# Side-chain replacements in a minibinder against adenylyl-sulfate kinase

The target is a bacterial adenylyl-sulfate kinase.

Target sequence: MVLWITGLSASGKTTVGRAFLEITKDSAAQKVFLDGDALREMFGGDLGYDENSRIKHIQRVQRLAKFLTDQGIDVVVAALYSNQEILAENRKLFDKYFEVYLKADIEFLKLRENKSLYTKAQSNEIKDVVGVDINWQEPKNPDLIIDTNVLRKPVALAFEIYNALKLKLAIQ

Starting binder sequence: MDKKKLVLEAEDNNYLLIEQDKDGDLYLSASRDPSAAARKNAKLIKKGSDQFKELIEILAELI

Predicted structure:
Amino acid sequence: MVLWITGLSASGKTTVGRAFLEITKDSAAQKVFLDGDALREMFGGDLGYDENSRIKHIQRVQRLAKFLTDQGIDVVVAALYSNQEILAENRKLFDKYFEVYLKADIEFLKLRENKSLYTKAQSNEIKDVVGVDINWQEPKNPDLIIDTNVLRKPVALAFEIYNALKLKLAIQ
Amino acid sequence: MDKKKLVLEAEDNNYLLIEQDKDGDLYLSASRDPSAAARKNAKLIKKGSDQFKELIEILAELI
């Protein structure tokens, strides 16, 4: 099973992914959390943040997640993504797949960000920021959309994801 | 007993553990404890299998 959590930077992907691992810690299946930023460090930090480097990064995540799920290890992914075609490949790659979109407006994300990412991109201090100088392509058909403009406890969001995921995978 | 163990931190308190036995087979597990023995509930990846080759190629991108 793959749970893929996507959204713009500062939308809460990592926090929600951690909460999901915590509420499911007693399940029989082994789980691993693949966080986009942590994986860049694991692969040696060799990729930039331009669109081509972001595509290659997602392909690495997909390859690792596919290998793990083929071994019966469940995978939670938290990754920002700007290319709908690569995101759409997930439904071909993974047998049991659930996609969550953490939707938030950039103006709200600016108020929440820890790294001044959006502020610096809008002032041209940095480049290659999705939603500013790289076009954001929203997921076309996510299984669940969560509005993170409204602050809710991460554990509450994780239970919402868990309940929706269980309902969908029980139908499949 | 000569054990080779690789610990990959995928996120805070979330690790991939890979142990190799004397025959060259790999034991793969996920754990919240980096010191855990990989063998309980581990997935056996036989030396020379297609899964072994794929894992090695994935790990080679860590260089």

All structures and outcomes described here are computational predictions of the binding interface, not measurements.

## The binder helix and the third strand

The first mutant changes the binder's glutamate 54 to tyrosine and glutamate 61 to isoleucine, and ranks worse than its parent, the starting design. In the parent, Glu54 forms a salt bridge with the target's Arg63 and rests on Phe67, while Glu61 pairs with the target's Arg60 and Arg63 and lies against Phe43. The mutant has no reliable predicted pose. Removing negative charge beside these arginines may be costly, but the replacements cannot be judged separately.

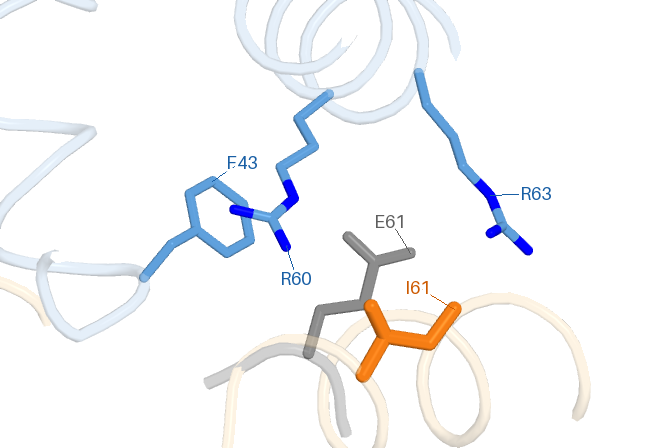
Glutamate 61 to isoleucine, overlaid on the parent's pose near Phe43, Arg60 and Arg63, with the old side chain gray, the new one orange and target residues blue. Only one of the repeated predictions is pictured each time, with dashes for its possible hydrogen bonds; only those that persist from model to model count as bonds in the text.

Changing glutamate 57 to glutamine and leucine 62 to valine is predicted to weaken binding. Glutamine cannot keep the salt bridge to the target's Arg63, and valine has less reach than the leucine that covers the target's Met42 and Phe43. Either could matter, but the complex is too uncertain to tell.

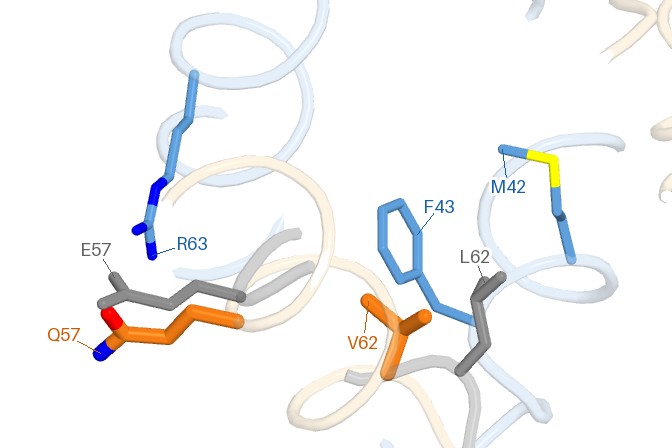
Leucine 62 to valine and glutamate 57 to glutamine, overlaid on the parent's pose beside target Met42, Phe43 and Arg63.

With alanine 30 to lysine, predicted binding is reduced. Ala30, on the binder's third strand, hydrogen-bonds through its backbone to the target's Gln30. The mutant cannot be placed with confidence; a long, charged side chain may not fit where the chains approach so closely.

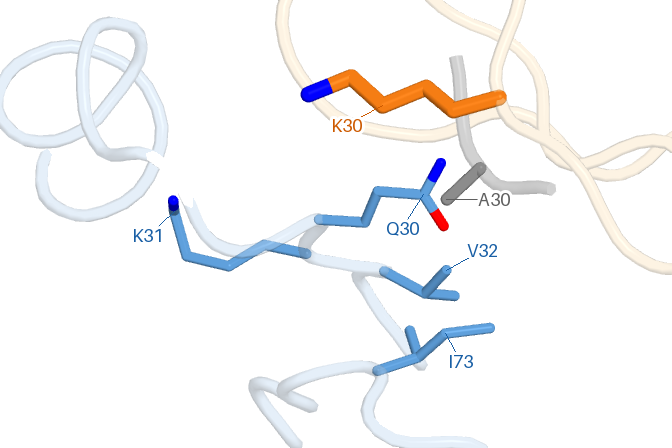
Alanine 30 to lysine, with target Gln30, Lys31, Val32 and Ile73.

Serine 29 to histidine, combined with isoleucine 58 to methionine, ranks worse. Ser29 only grazes the target's Gln30, whereas Ile58, on the helix, nestles against the target's Arg63, Leu64 and Phe67. Flexible methionine may fill this site less well, although without a dependable pose the histidine is equally suspect.

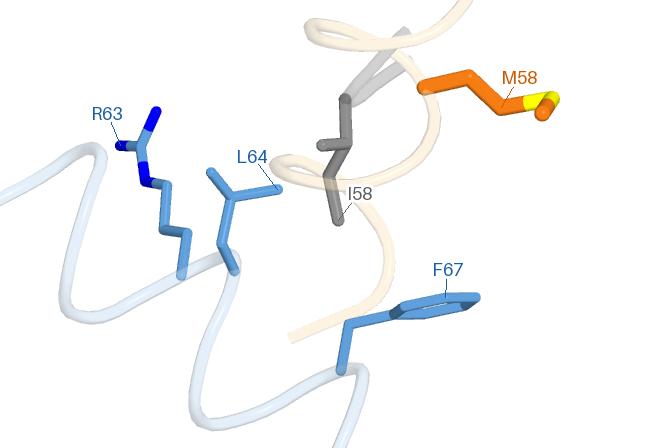
Isoleucine 58 to methionine, with target Arg63, Leu64 and Phe67.

Pairing serine 29 to histidine with lysine 43 to threonine also lowers predicted binding and leaves the pose unresolved. The loop residue Lys43 lies along the target's Gln71, which a short threonine might not reach. Histidine 29 is common to this mutant and the previous one, but is never tested alone.

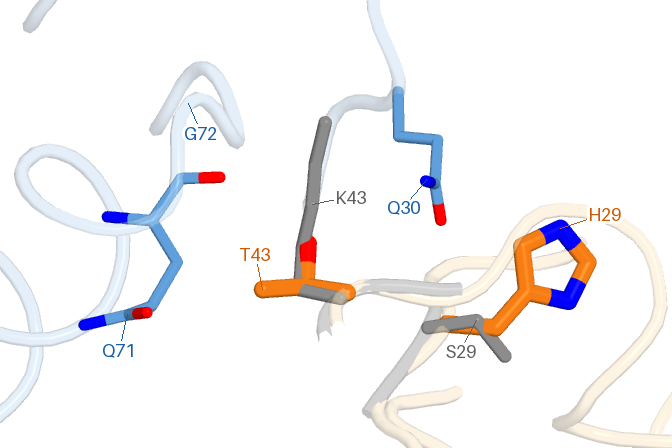
Lysine 43 to threonine and serine 29 to histidine, overlaid on the parent's pose near target Gln30, Gln71 and Gly72.

For glutamate 61 to aspartate, predicted binding is essentially unchanged, and the parent is retained. The shorter side chain still touches the target's Phe43 but loses the salt bridges to Arg60 and Arg63. These pairings therefore seem dispensable, at least while the negative charge remains.

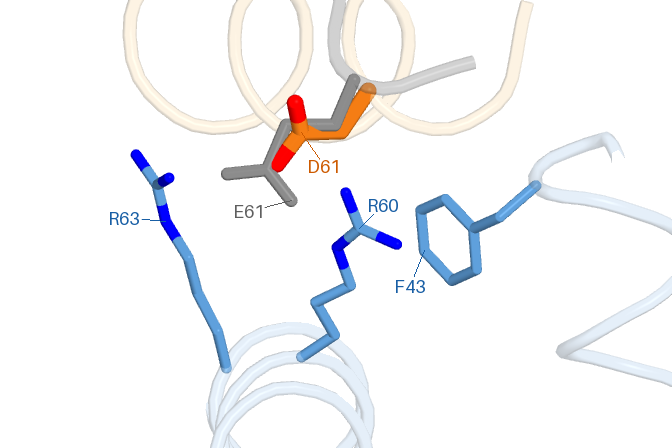
Glutamate 61 to aspartate, with target Phe43, Arg60 and Arg63.

## The hydrophobic surface around the target's Phe67

Leucine 55 to tyrosine is predicted to weaken binding. From the binder's helix, Leu55 presses against the target's Phe67. No trustworthy pose emerges for tyrosine, whose rigid ring and hydroxyl may fit this nonpolar contact poorly.

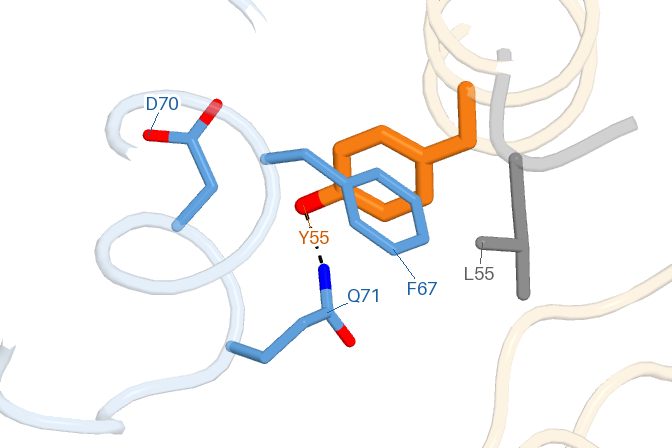
Leucine 55 to tyrosine, with target Phe67, Asp70 and Gln71.

The mutant carrying leucine 28 to methionine ranks below the parent. Leu28, on the third strand, contacts the target's Phe67 and Ile73. Methionine is also hydrophobic, so its greater length may be the difficulty, though the modelled complex is too doubtful to confirm this.

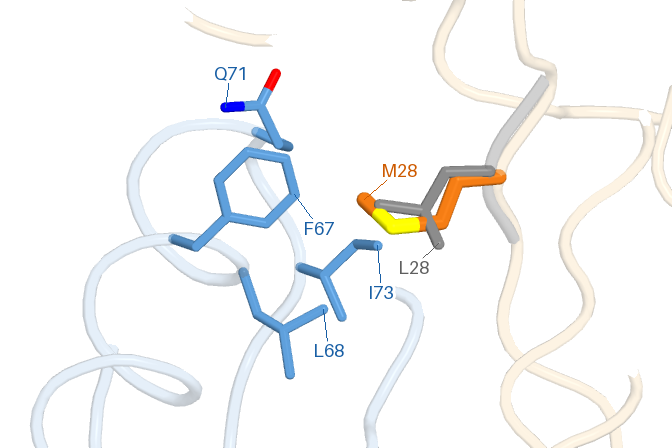
Leucine 28 to methionine, with target Phe67, Leu68, Gln71 and Ile73.

Predicted binding also falls with leucine 16 to glutamine. Leu16 extends from the second strand onto the target's Val32 and Leu68. The mutant finds no convincing pose, plausibly because a polar amide is poorly accommodated between nonpolar side chains.

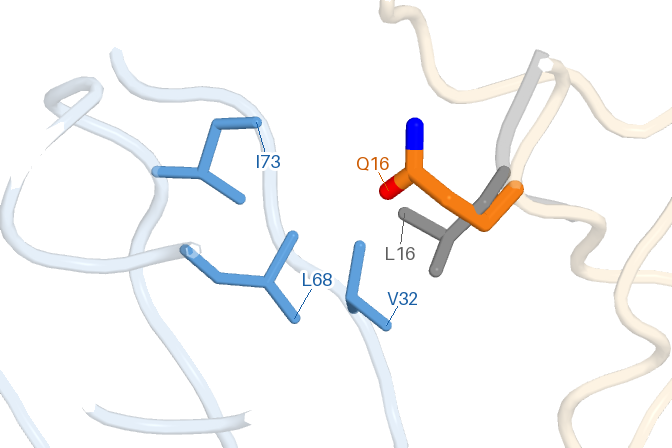
Leucine 16 to glutamine, with target Val32, Leu68 and Ile73.

Leucine 28 to proline, together with leucine 62 to methionine, ranks better, and this mutant becomes the parent. Pro28 meets the target's Gln71 instead of Phe67 and Ile73, while Met62 keeps the contacts with Met42 and Phe43. The binder's Ile45 now touches the target's Gln71, Gln51 hydrogen-bonds to that same residue, and Lys43 bonds to the backbone of the target's Asp70. Meanwhile, Leu16 slips off the target's Val32 and Glu54 off Phe67. Compact proline may let the binder settle differently, but the gain belongs to the pair.

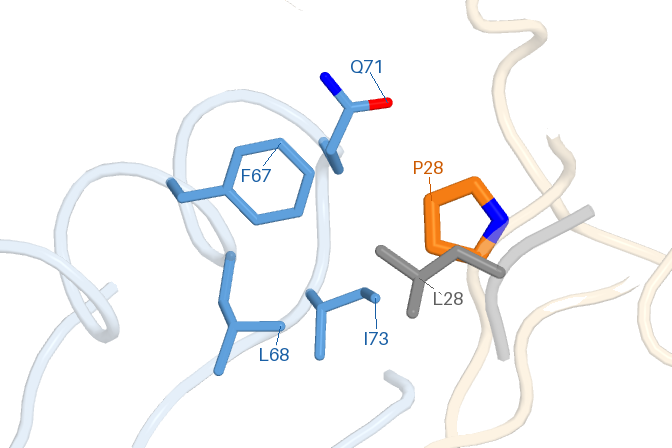
Leucine 28 to proline, with target Phe67, Leu68, Gln71 and Ile73.

## The first strand and the end of the helix

Glutamate 11 to aspartate with isoleucine 45 to asparagine ranks far worse. Glu11, on the first strand, forms a salt bridge with the target's Arg18 and leans on Phe33, close to the like-charged Asp35. The binder's Ile45 reaches from a loop to the target's Phe67 and Gln71. No reliable pose remains, and both a shortened acid and the loss of a hydrophobic side chain could contribute.

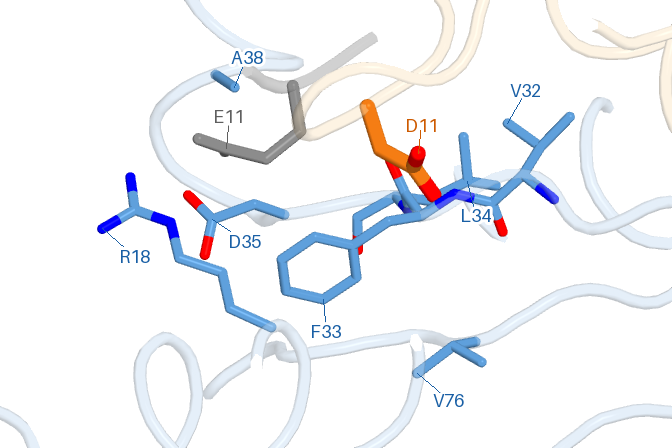
Glutamate 11 to aspartate, overlaid on the parent's pose, with target residues including Arg18, Phe33 and Asp35.

Changing leucine 55 to methionine while returning methionine 62 to leucine reduces predicted binding. Position 55 still contacts the target's Phe67, and position 62 its Met42 and Phe43, but the binder's Gln51 loses its hydrogen bond to the target's Gln71. The contacts explain little, and the result does not isolate the value of Met62.

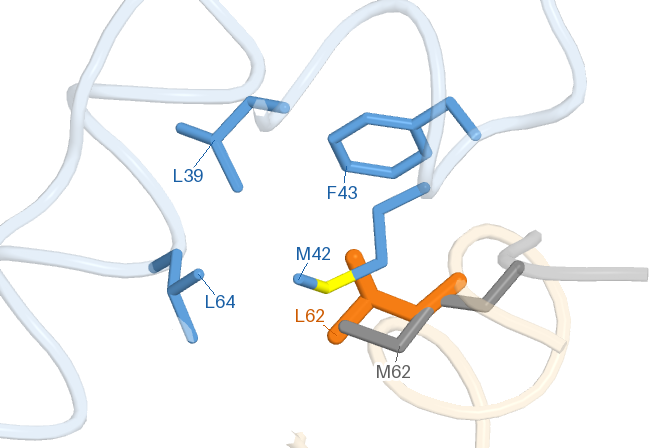
Methionine 62 to leucine, with target Leu39, Met42, Phe43 and Leu64.

Alanine 10 to methionine is predicted to strengthen binding greatly, and is carried forward. Ala10, on the first strand, merely brushes the target's Val32, Phe33, Ala38 and Met42. Methionine makes firm contact with Val32 and Met42, apparently filling hydrophobic space that alanine leaves empty. The binder's Leu8 also gains contact with the target's Met42, and Glu11 settles against the target's Arg18, away from Asp35. The hydrogen bonds from the binder's Lys43 and Gln51 disappear, suggesting that they matter less than this packing.

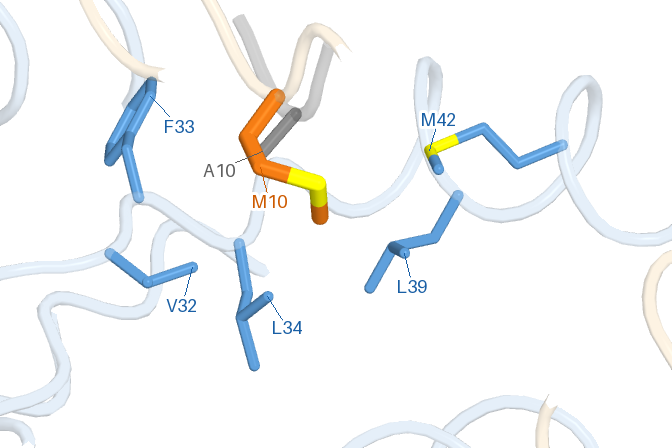
Alanine 10 to methionine, with target Val32, Phe33, Leu34, Leu39 and Met42.

Against this new parent, leucine 55 to tryptophan with glutamate 61 to alanine ranks worse. Trp55 reaches the target's Leu68 as well as Phe67, while Ala61 stays on Phe43 but gives up the salt bridge to Arg63. The binder's Asn14 and Ile58 gain contacts with the target's Leu21 and Phe43, respectively. However, Asn41 loses its backbone hydrogen bond to the target's Gln30, Ile45 leaves Phe67, and Glu54 packs less closely with Arg63. The large ring may displace its neighbours, though the missing charge could also be responsible.

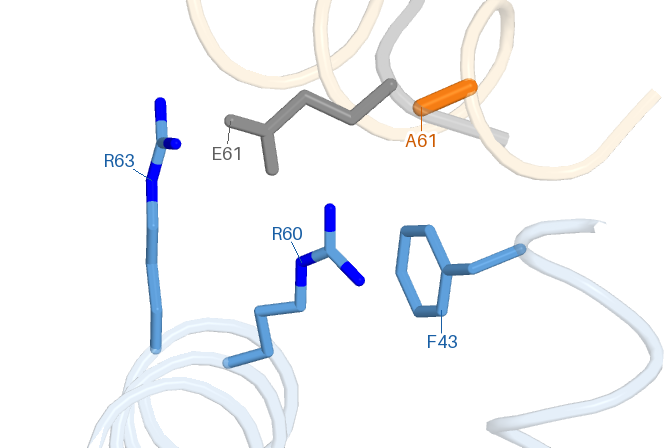
Glutamate 61 to alanine, with target Phe43, Arg60 and Arg63.

Predicted binding is sharply reduced by leucine 8 to valine with glutamate 11 to lysine. Valine hardly reaches the target's Met42, on which leucine rests. Lys11 loses the contact with the target's Phe33 and puts a positive charge beside Arg18, where glutamate forms a salt bridge. The binder's Asp12 takes over that pairing, while its Arg32 loses contact with the target's Lys25. Repulsion is a likely cause, possibly compounded by poorer packing.

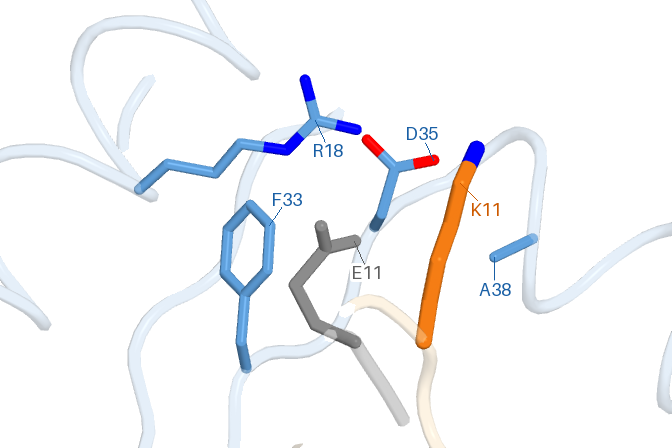
Glutamate 11 to lysine, with target Arg18, Phe33, Asp35 and Ala38.

## The interface margins and the second strand

Leucine 6 to isoleucine with isoleucine 63 to glutamine ranks better, and both replacements pass into the parent. Position 6, on the first strand, has no persistent target contact before or after. At the binder's C terminus, Ile63 likewise has none, and Gln63 only skims the target's Gly44. The contacts do not account for the gain, although isoleucine generally suits strands and glutamine suits exposed positions.

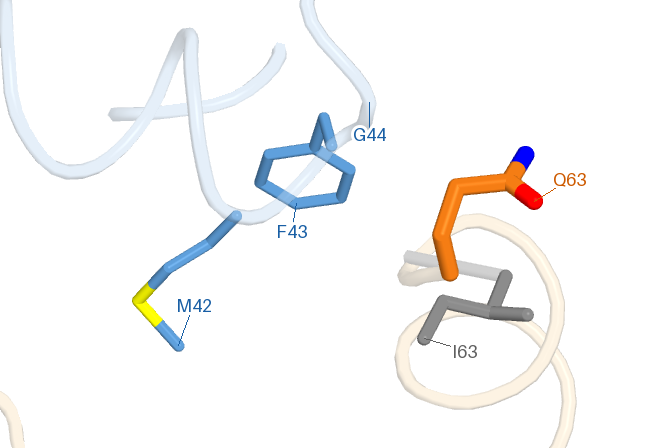
Isoleucine 63 to glutamine, with target Met42, Phe43 and Gly44.

Asparagine 14 to serine with glutamine 51 to glutamate is predicted to weaken binding severely. Asn14, on the second strand, hydrogen-bonds to the target's backbone at Lys31 and Phe33 and touches Val32. Serine keeps only the bond to Phe33. The binder's Glu11 also packs less closely with the target's Arg18 and again approaches Asp35. Position 51 remains in marginal contact with the target's Phe67 and Gln71, so the serine is the likelier cause, though the added charge cannot be excluded.

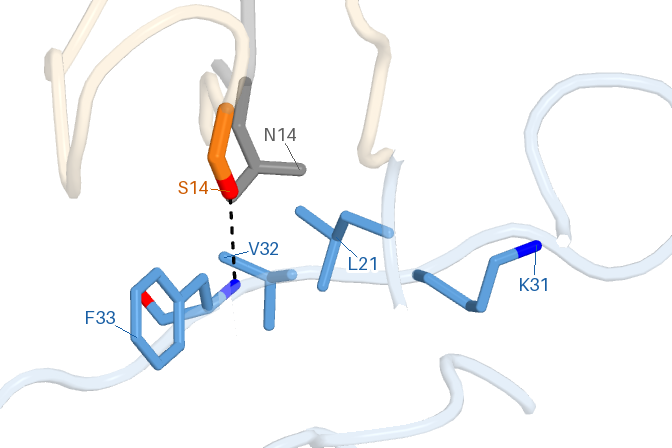
Asparagine 14 to serine, with target Leu21, Lys31, Val32 and Phe33.

Serine 29 to threonine with glutamine 51 to histidine ranks worse, leaving the parent in place. Both original residues barely reach the target, whereas Thr29 rests on its Gln30 and His51 on its Asp70. The contacts do not explain the decline, but they show that added contact need not improve a prediction.

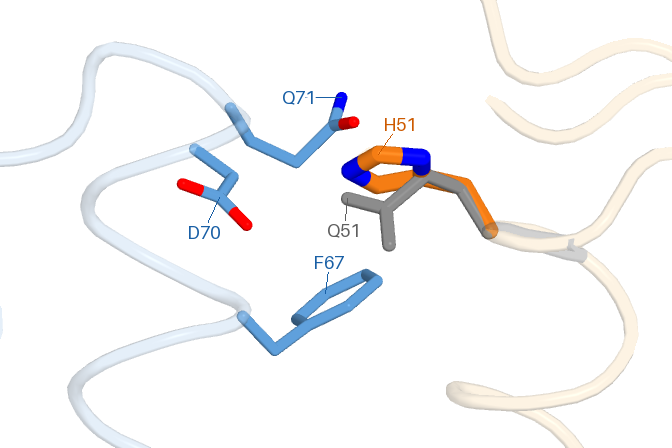
Glutamine 51 to histidine, with target Phe67, Asp70 and Gln71.

## What the target asks of a binder

The best design carries leucine 6 to isoleucine, alanine 10 to methionine, leucine 28 to proline, leucine 62 to methionine and isoleucine 63 to glutamine. It ranks far above the starting design, and its interface is predicted with confidence.

Final binder sequence: MDKKKIVLEMEDNNYLLIEQDKDGDLYPSASRDPSAAARKNAKLIKKGSDQFKELIEILAEMQ

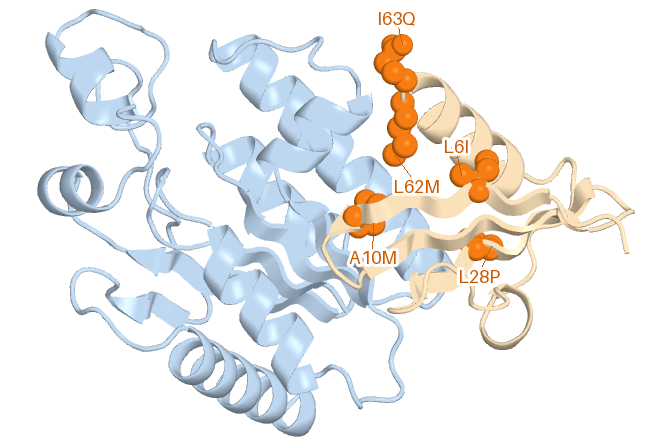
The final complex, with the target pale blue, the binder pale orange and side chains that differ from the start as orange spheres.

The predictions favor hydrophobic coverage of the target's Val32, Met42 and Phe43. A long nonpolar side chain at binder position 10 gives the clearest individual gain, with Leu8 and Met62 completing the patch. Around the target's Phe67 and Leu68, they favor keeping the binder's aliphatic Leu16, Leu55, Ile45 and Ile58, the last two tested only in paired replacements. Proline at binder position 28 is favored in combination with Met62.

The preferred polar contacts are the binder's Asn14 against the target's backbone and Glu11 against the target's Arg18, again on evidence from paired replacements. Acidic binder residues at 54, 57 and 61 complement the target's Arg60 and Arg63, with aspartate tolerated at 61. The predictions argue against a polar residue at binder position 16, a long side chain at 28 or 30 and an aromatic ring at 55, and more tentatively against a positive charge at 11 or a shorter side chain at 14.